# Mutations at the interface of a minibinder with an HPF/RaiA family protein

The target is an HPF/RaiA family ribosome-associated protein from Paracoccaceae.

Target sequence: MRVQINIHGDKDVSPEVQAEIEEMLRDKLERFGDLFTRLEIHIARNEDVHARMDVYRCGIEARAAGKRPIKVHHGARRPDLAAEGAVVKLITATERRVARKRTVSRKGHVL

Starting binder sequence: MREVRARIEPAEDYEPNAVTLTVTRPERRRIEFQINIPPGDGGDRAEAERRAEAVVAILRRRA

The predicted pose of the binder on its target:
Amino acid sequence: MRVQINIHGDKDVSPEVQAEIEEMLRDKLERFGDLFTRLEIHIARNEDVHARMDVYRCGIEARAAGKRPIKVHHGARRPDLAAEGAVVKLITATERRVARKRTVSRKGHVL
Amino acid sequence: MREVRARIEPAEDYEPNAVTLTVTRPERRRIEFQINIPPGDGGDRAEAERRAEAVVAILRRRA
Repeated sequence: MRVQINIHGDKDVSPEVQAEIEEMLRDKLERFGDLFTRLEIHIARNEDVHARMDVYRCGIEARAAGKRPIKVHHGARRPDLAAEGAVVKLITATERRVARKRTVSRKGHVL
Repeated sequence: MREVRARIEPAEDYEPNAVTLTVTRPERRRIEFQINIPPGDGGDRAEAERRAEAVVAILRRRA
């Protein structure tokens, strides 16, 4: 699995925060290494003045062969927290897809 | 506790003077990380490279 991280906007994320994000992502995504072929992660400063508590936004698009991509987003005050929240949402969505697939397969082809 | 391998390459298709930092760990090769690192305002590629090298140094210190 390839994980691509893009940091956007006019404020740079420090090397320490980037290392923390890499380590957190590797730890949380290790068990999904065979499930997804590619993750695209975008971290950007929120430019909307009405989003004062969510200074950063992280989006993740997770791609698996033969399946619709999973897209999640999370806003937080810090870029590492935005990324962590987005990963937790991805994990939840992934587990729900796996559980739904088992149910559909067992019931055959009704729904 | 694990070796951190890094490759730094130009990423002009992402942003002028940016670099892509590719991080692999020999025992956890299922996941390859690529981080696009821009130079910042007014920076050149050498600035982006220094930023990427700082990330690598931190990862190796923590490994």

All structures and binding changes described here come from computation, not from experiment.

## The pairing strand and its flanking loops

Our model suggests that R28S with Q34K enhances recognition of the target. In the binder's loop, S28 replaces a salt bridge to target E30 with hydrogen bonds to R26 and E30. On the binder's third strand, K34 keeps the backbone pairing with target V3 and I5 and adds packing against Q4. Either mutation could be responsible. This mutant becomes the template, the best design so far, on which further mutations are made and judged.

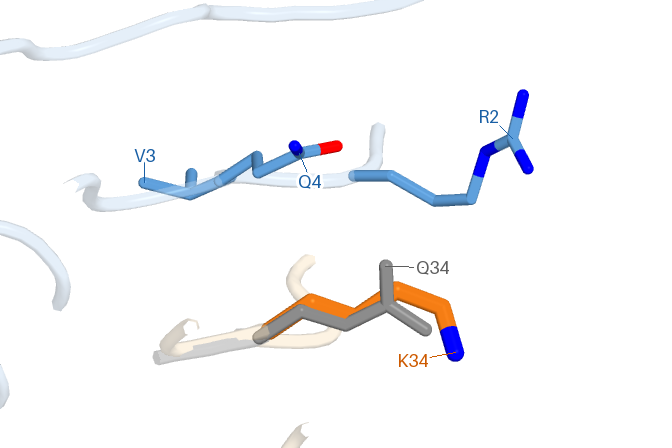
Q34K beside target R2, V3 and Q4, with the old side chain gray, the new one orange and target residues blue. These views use one predicted model apiece and draw its polar contacts as dashes; a bond that most other predictions lack is treated as absent in the text.

Set against the template, the I31L/F33V mutant has superior predicted binding. L31 retains the isoleucine's contacts with target M1, R26, L29 and E30 and also reaches V3. V33 gives up the phenylalanine's contacts with target V3, L25 and R26, keeping I5 and E22. The smaller residue may let its neighbor settle into this largely nonpolar patch. Both mutations are carried forward.

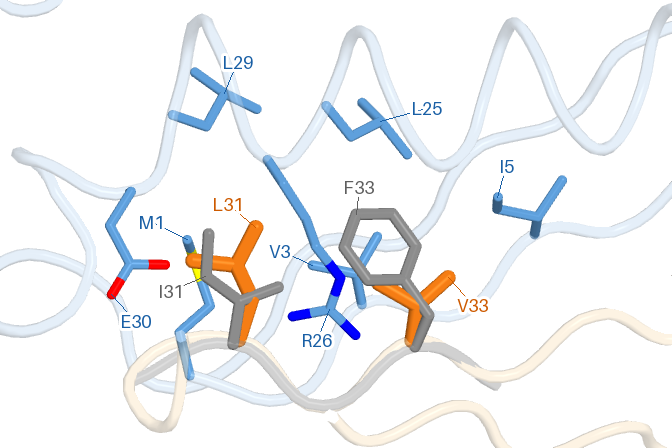
I31L and F33V among target M1, V3, I5, L25, R26, L29 and E30.

K34E with G40R can be regarded as neutral for predicted binding. E34 preserves the strand pairing but loses contact with target R2 and Q4, while R40, in a previously uninvolved loop position, hydrogen-bonds to the backbone of target K11. These effects may cancel, and the template stands.

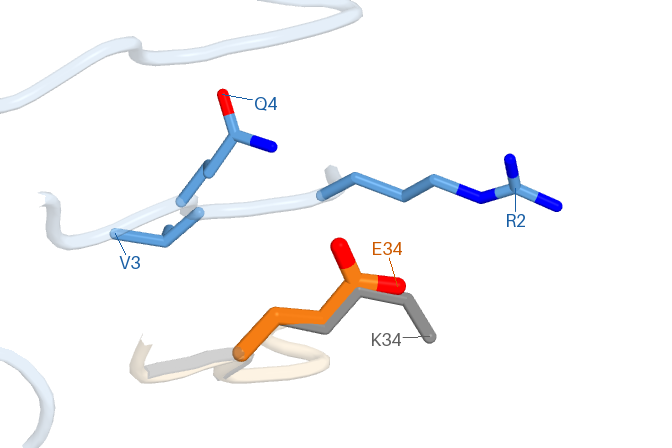
K34E beside target R2, V3 and Q4.

In this binder, E32I with G40R sharply reduces predicted binding. E32 pairs through its backbone with target M1 and V3, but the mutant has no reliable pose to compare. Since the previous mutant tolerates G40R, suspicion falls on isoleucine in this background, although neither mutation is tested alone.

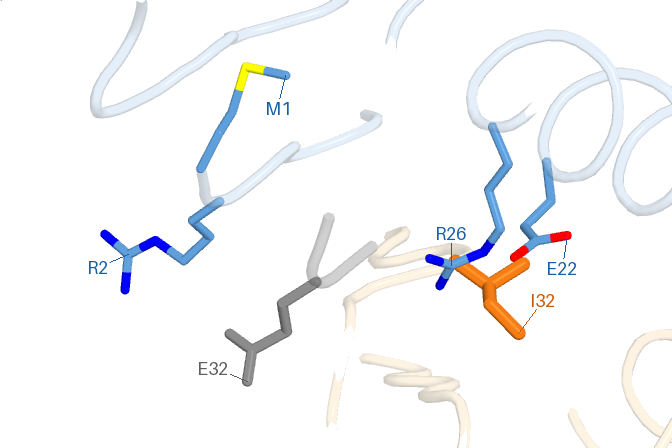
E32I laid onto the template's pose, near target M1, R2, E22 and R26.

As a result of S28H and V33W, predicted affinity falls steeply. H28 still bonds to target E30 but loses the serine's hydrogen bonds to R26, and binder V23 also releases R26. W33 reaches target V3, L25 and R26, much as the original phenylalanine does. Its bulk may disturb the loop's hold on R26.

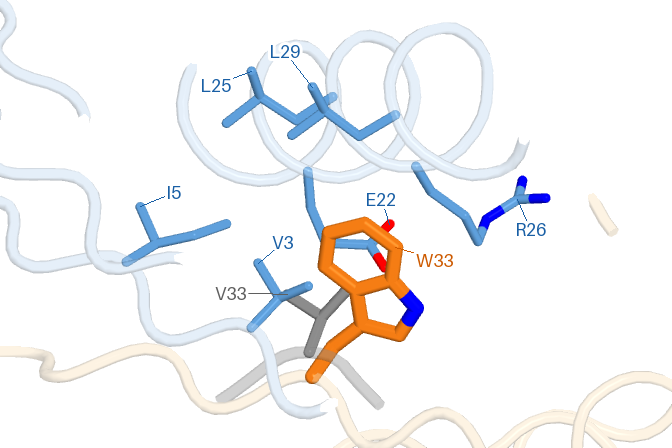
V33W among target V3, I5, E22, L25, R26 and L29.

## The binder's helix and the adjacent strand

Following E32Q and A54S, modelled binding is essentially unaltered. Q32 keeps the backbone bonds to target M1 and V3, and S54, on the binder's helix, rests against target P15 as alanine does. Both conservative substitutions appear tolerated, but neither is retained.

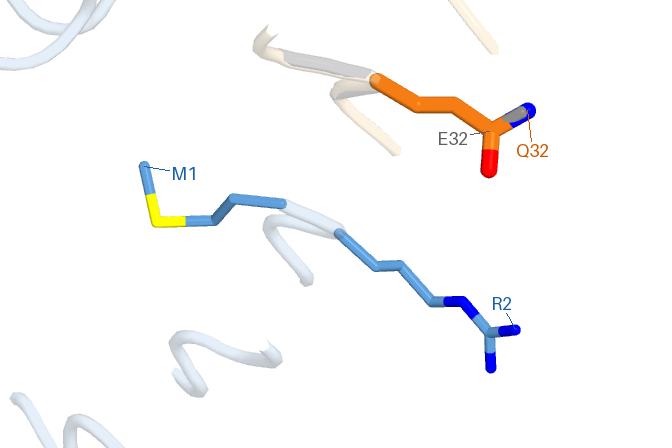
E32Q beside target M1 and R2.

The model suggests that I58H with R62H hinders recognition. H58 still meets P15 and E16 on the target's helix but no longer A19. H62 exchanges salt bridges with target E20 and E23 for a hydrogen bond and packing with E23. Histidine, polar and mostly uncharged, probably substitutes poorly for both an aliphatic residue and a cation.

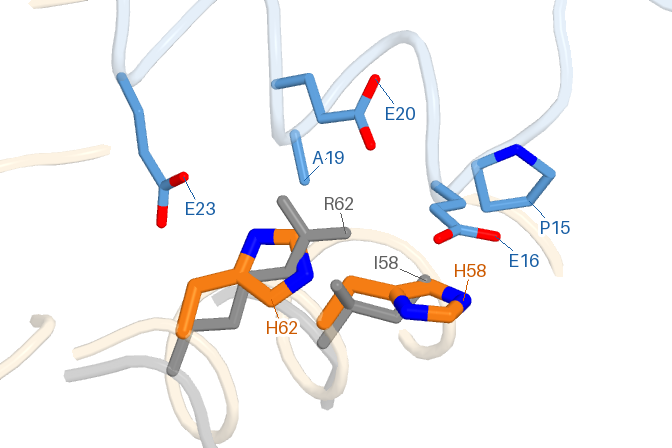
I58H and R62H facing target P15, E16, A19, E20 and E23.

Compared with the template, the E32I/K34E/I37Y mutant is predicted to bind more strongly. I32 now lies against target R2, while E34 forms a salt bridge with R2 and packs against Q4. Y37 turns a glancing contact with target Q18 into packing and a hydrogen bond. Neither E32I nor K34E helps when paired with G40R, so the gain may come from the tyrosine or from the combination. All three enter the template.

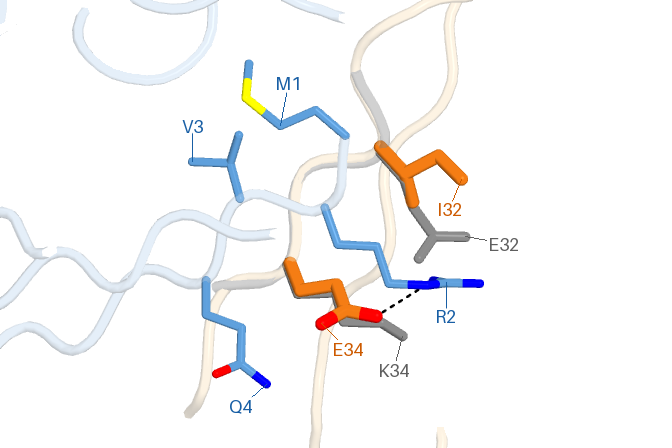
K34E and E32I beside target M1, R2, V3 and Q4.

I32W with L59H amounts to a major downgrade in predicted binding, leaving no dependable pose. In the template, I32 lies against target R2 and L59 against A19 and E22. A bulky ring on the strand or a polar one on the helix could be the cause.

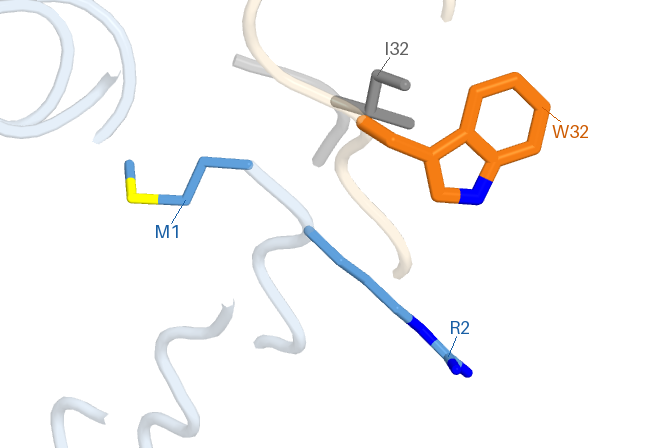
I32W beside target M1 and R2.

Together, L31E and R51V greatly reduce computed binding, and the model cannot place the binder with confidence. Glutamate would bring a charge into the patch around target M1, V3 and L29. Valine, on the binder's helix, could not keep the salt bridge from R51 to target D10.

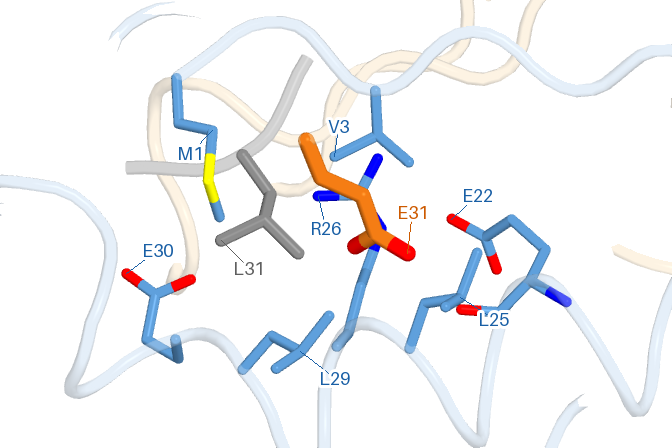
L31E laid onto the template's pose, among target M1, V3, E22, L25, R26, L29 and E30.

## The ends of the pairing strand

With R30L and A54E, predicted affinity decreases markedly. R30 forms a backbone bond with target M1 and a salt bridge with D34. L30 loses both and moves onto target M1, R26, L29 and E30, the patch that binder L31 occupies in the template. E54 still touches target P15, so the rearranged loop seems the likelier cause.

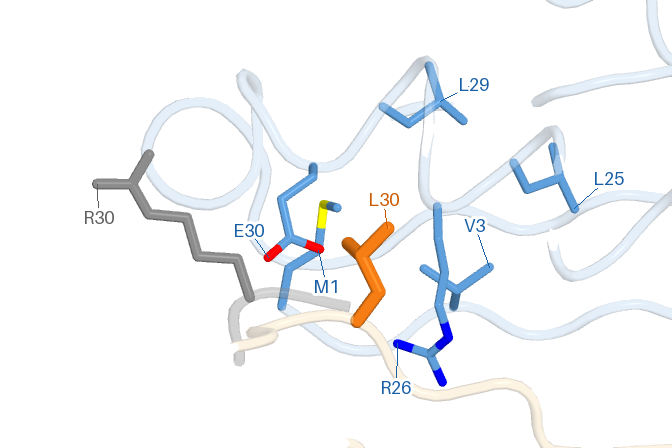
R30L, with the old binder laid onto the new pose, near target M1, V3, L25, R26, L29 and E30.

After R30Q, L31Y and V33I, modelled binding is much reduced. Q30 keeps the backbone bond to target M1 but loses E30, G33 and the D34 salt bridge. Y31 no longer reaches target L29 or E30, whereas I33 reproduces the valine's contacts. The lost charge and the larger ring are both plausible explanations.

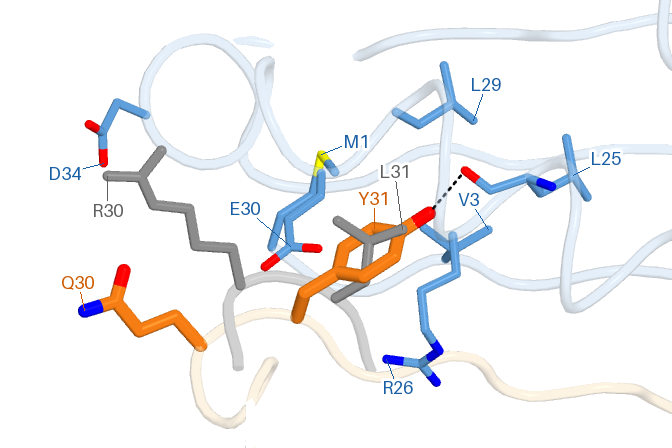
L31Y and R30Q among target M1, V3, L25, R26, L29, E30 and D34.

Our model suggests that N36D with Y37R severely hinders recognition. D36 still pairs with target I5, but its other hydrogen bond shifts from N6 to Q4. R37 engages target Q18 much as tyrosine does. Distant binder residues S28 and R30 lose backbone bonds, but these modest changes hardly explain so large a decline.

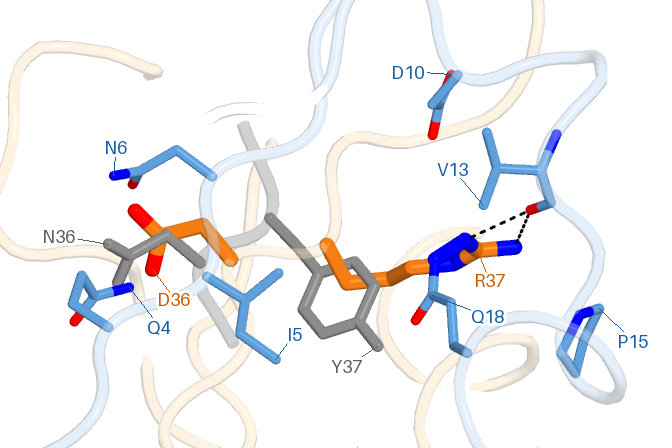
N36D and Y37R near target Q4, I5, N6, D10, V13, P15 and Q18.

## The strand, loop and helix in combination

The L31R/R51T/R62Q mutant is far inferior to the template in predicted binding and has no trustworthy pose. R31 would put a charge in the nonpolar patch, close to target R26, while T51 and Q62 would forfeit salt bridges to target D10 and E23. Their contributions cannot be separated.

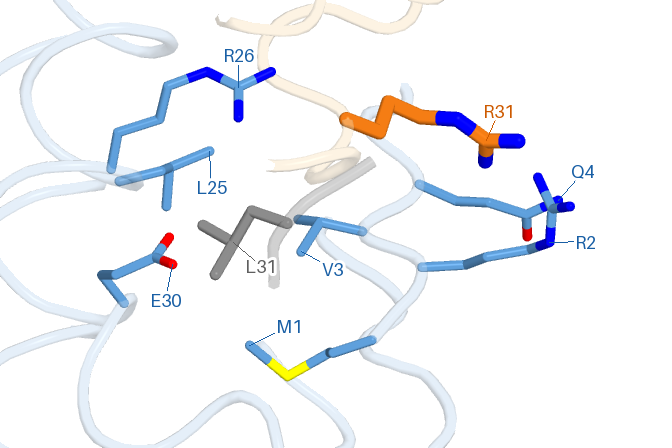
L31R laid onto the template's pose, near target M1, R2, V3, Q4, L25, R26 and E30.

The combination of I32R, E47F and I58F is a downgrade for predicted binding. R32 keeps its backbone pairing but stops packing against target R2, perhaps through charge repulsion. F58 loses target A19, as histidine does, suggesting that rings fit poorly here. F47, replacing a helix residue that only grazes target K11, makes no lasting contact.

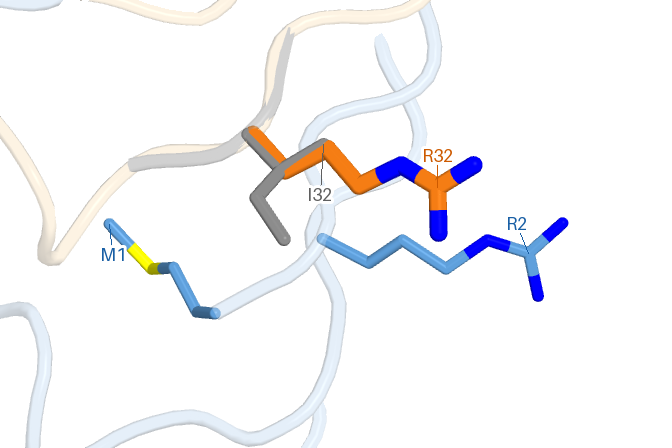
I32R beside target M1 and R2.

In this template, I32V, R51A and A54V strongly reduce computed binding, and no convincing pose emerges. The valines alter residues that touch target R2 and P15. R51A removes the salt bridge to target D10, a loss shared with the other R51 mutants and possibly their common weakness.

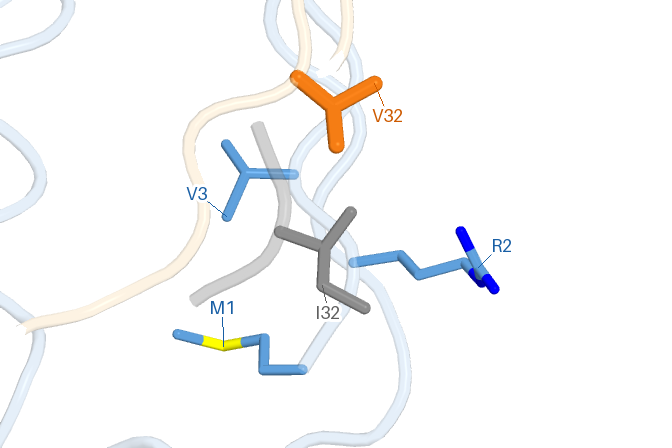
I32V laid onto the template's pose, near target M1, R2 and V3.

As a result of R25W, I35L and E47K, expected affinity drops substantially. In the binder's loop, W25 packs against target E22 and R26 but cannot replace the arginine's salt bridges to E22 and E23. Binder V23 and S28 also lose hydrogen bonds to R26. L35 keeps target I5 and adds E22, and K47 makes no steady contact, so the loop is the more likely source.

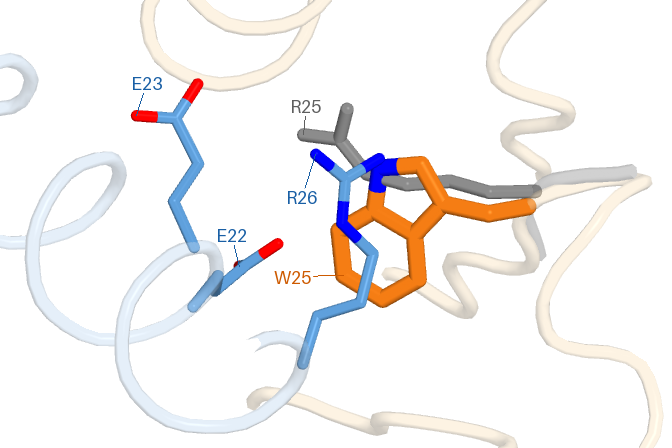
R25W facing target E22, E23 and R26.

Following I32L, L59F and R62E, predicted binding is greatly weakened, with no credible pose. E62 would face target E23 with a like charge in place of a salt bridge. F59 might crowd target A19, and leucine may suit the strand less well than isoleucine.

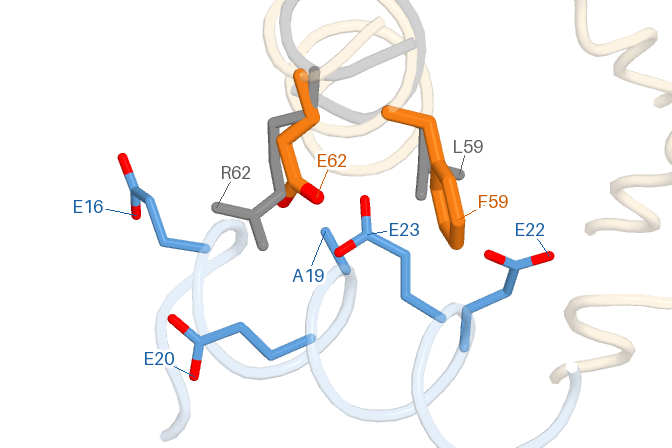
R62E and L59F laid onto the template's pose, facing target E16, A19, E20, E22 and E23.

## What the target asks of a binder

The best design is the template reached with E32I/K34E/I37Y. It differs from the start by R28S, I31L, E32I, F33V, Q34E and I37Y, and is predicted to bind far better, with a confidently modelled interface.

Final binder sequence: MREVRARIEPAEDYEPNAVTLTVTRPESRRLIVEINYPPGDGGDRAEAERRAEAVVAILRRRA

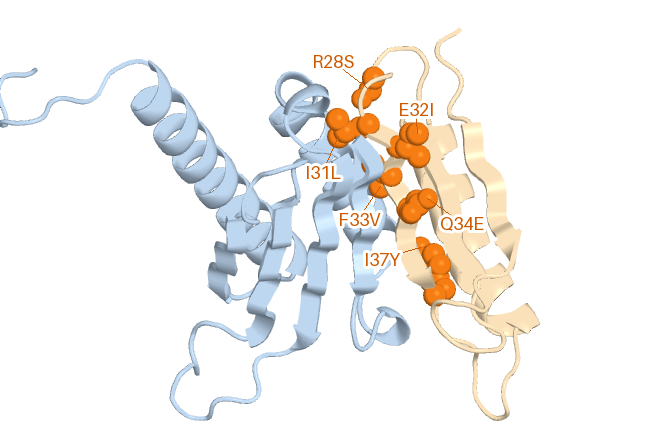
The final complex, with the target pale blue, the binder pale orange and side chains that differ from the start as orange spheres.

The predictions favor a binder whose residues 30 to 36 pair with the target's first strand at M1, V3 and I5. Along this stretch they favor leucine at 31 for the nonpolar patch, a compact valine at 33, and isoleucine at 32 together with glutamate at 34 around target R2. Beside it, they favor N36 for target N6, tyrosine at 37 for Q18, and a small polar residue at 28 for R26 and E30.

The favored designs also keep binder arginines 25, 30, 51 and 62 opposite target E22, D34, D10 and E23, respectively, and aliphatic residues at 58 and 59 over target A19. The predictions disfavor removing these arginines, placing a charge at 31, or putting rings at 31, 33, 58 or 59. Because every mutant combines mutations, each preference remains an inference.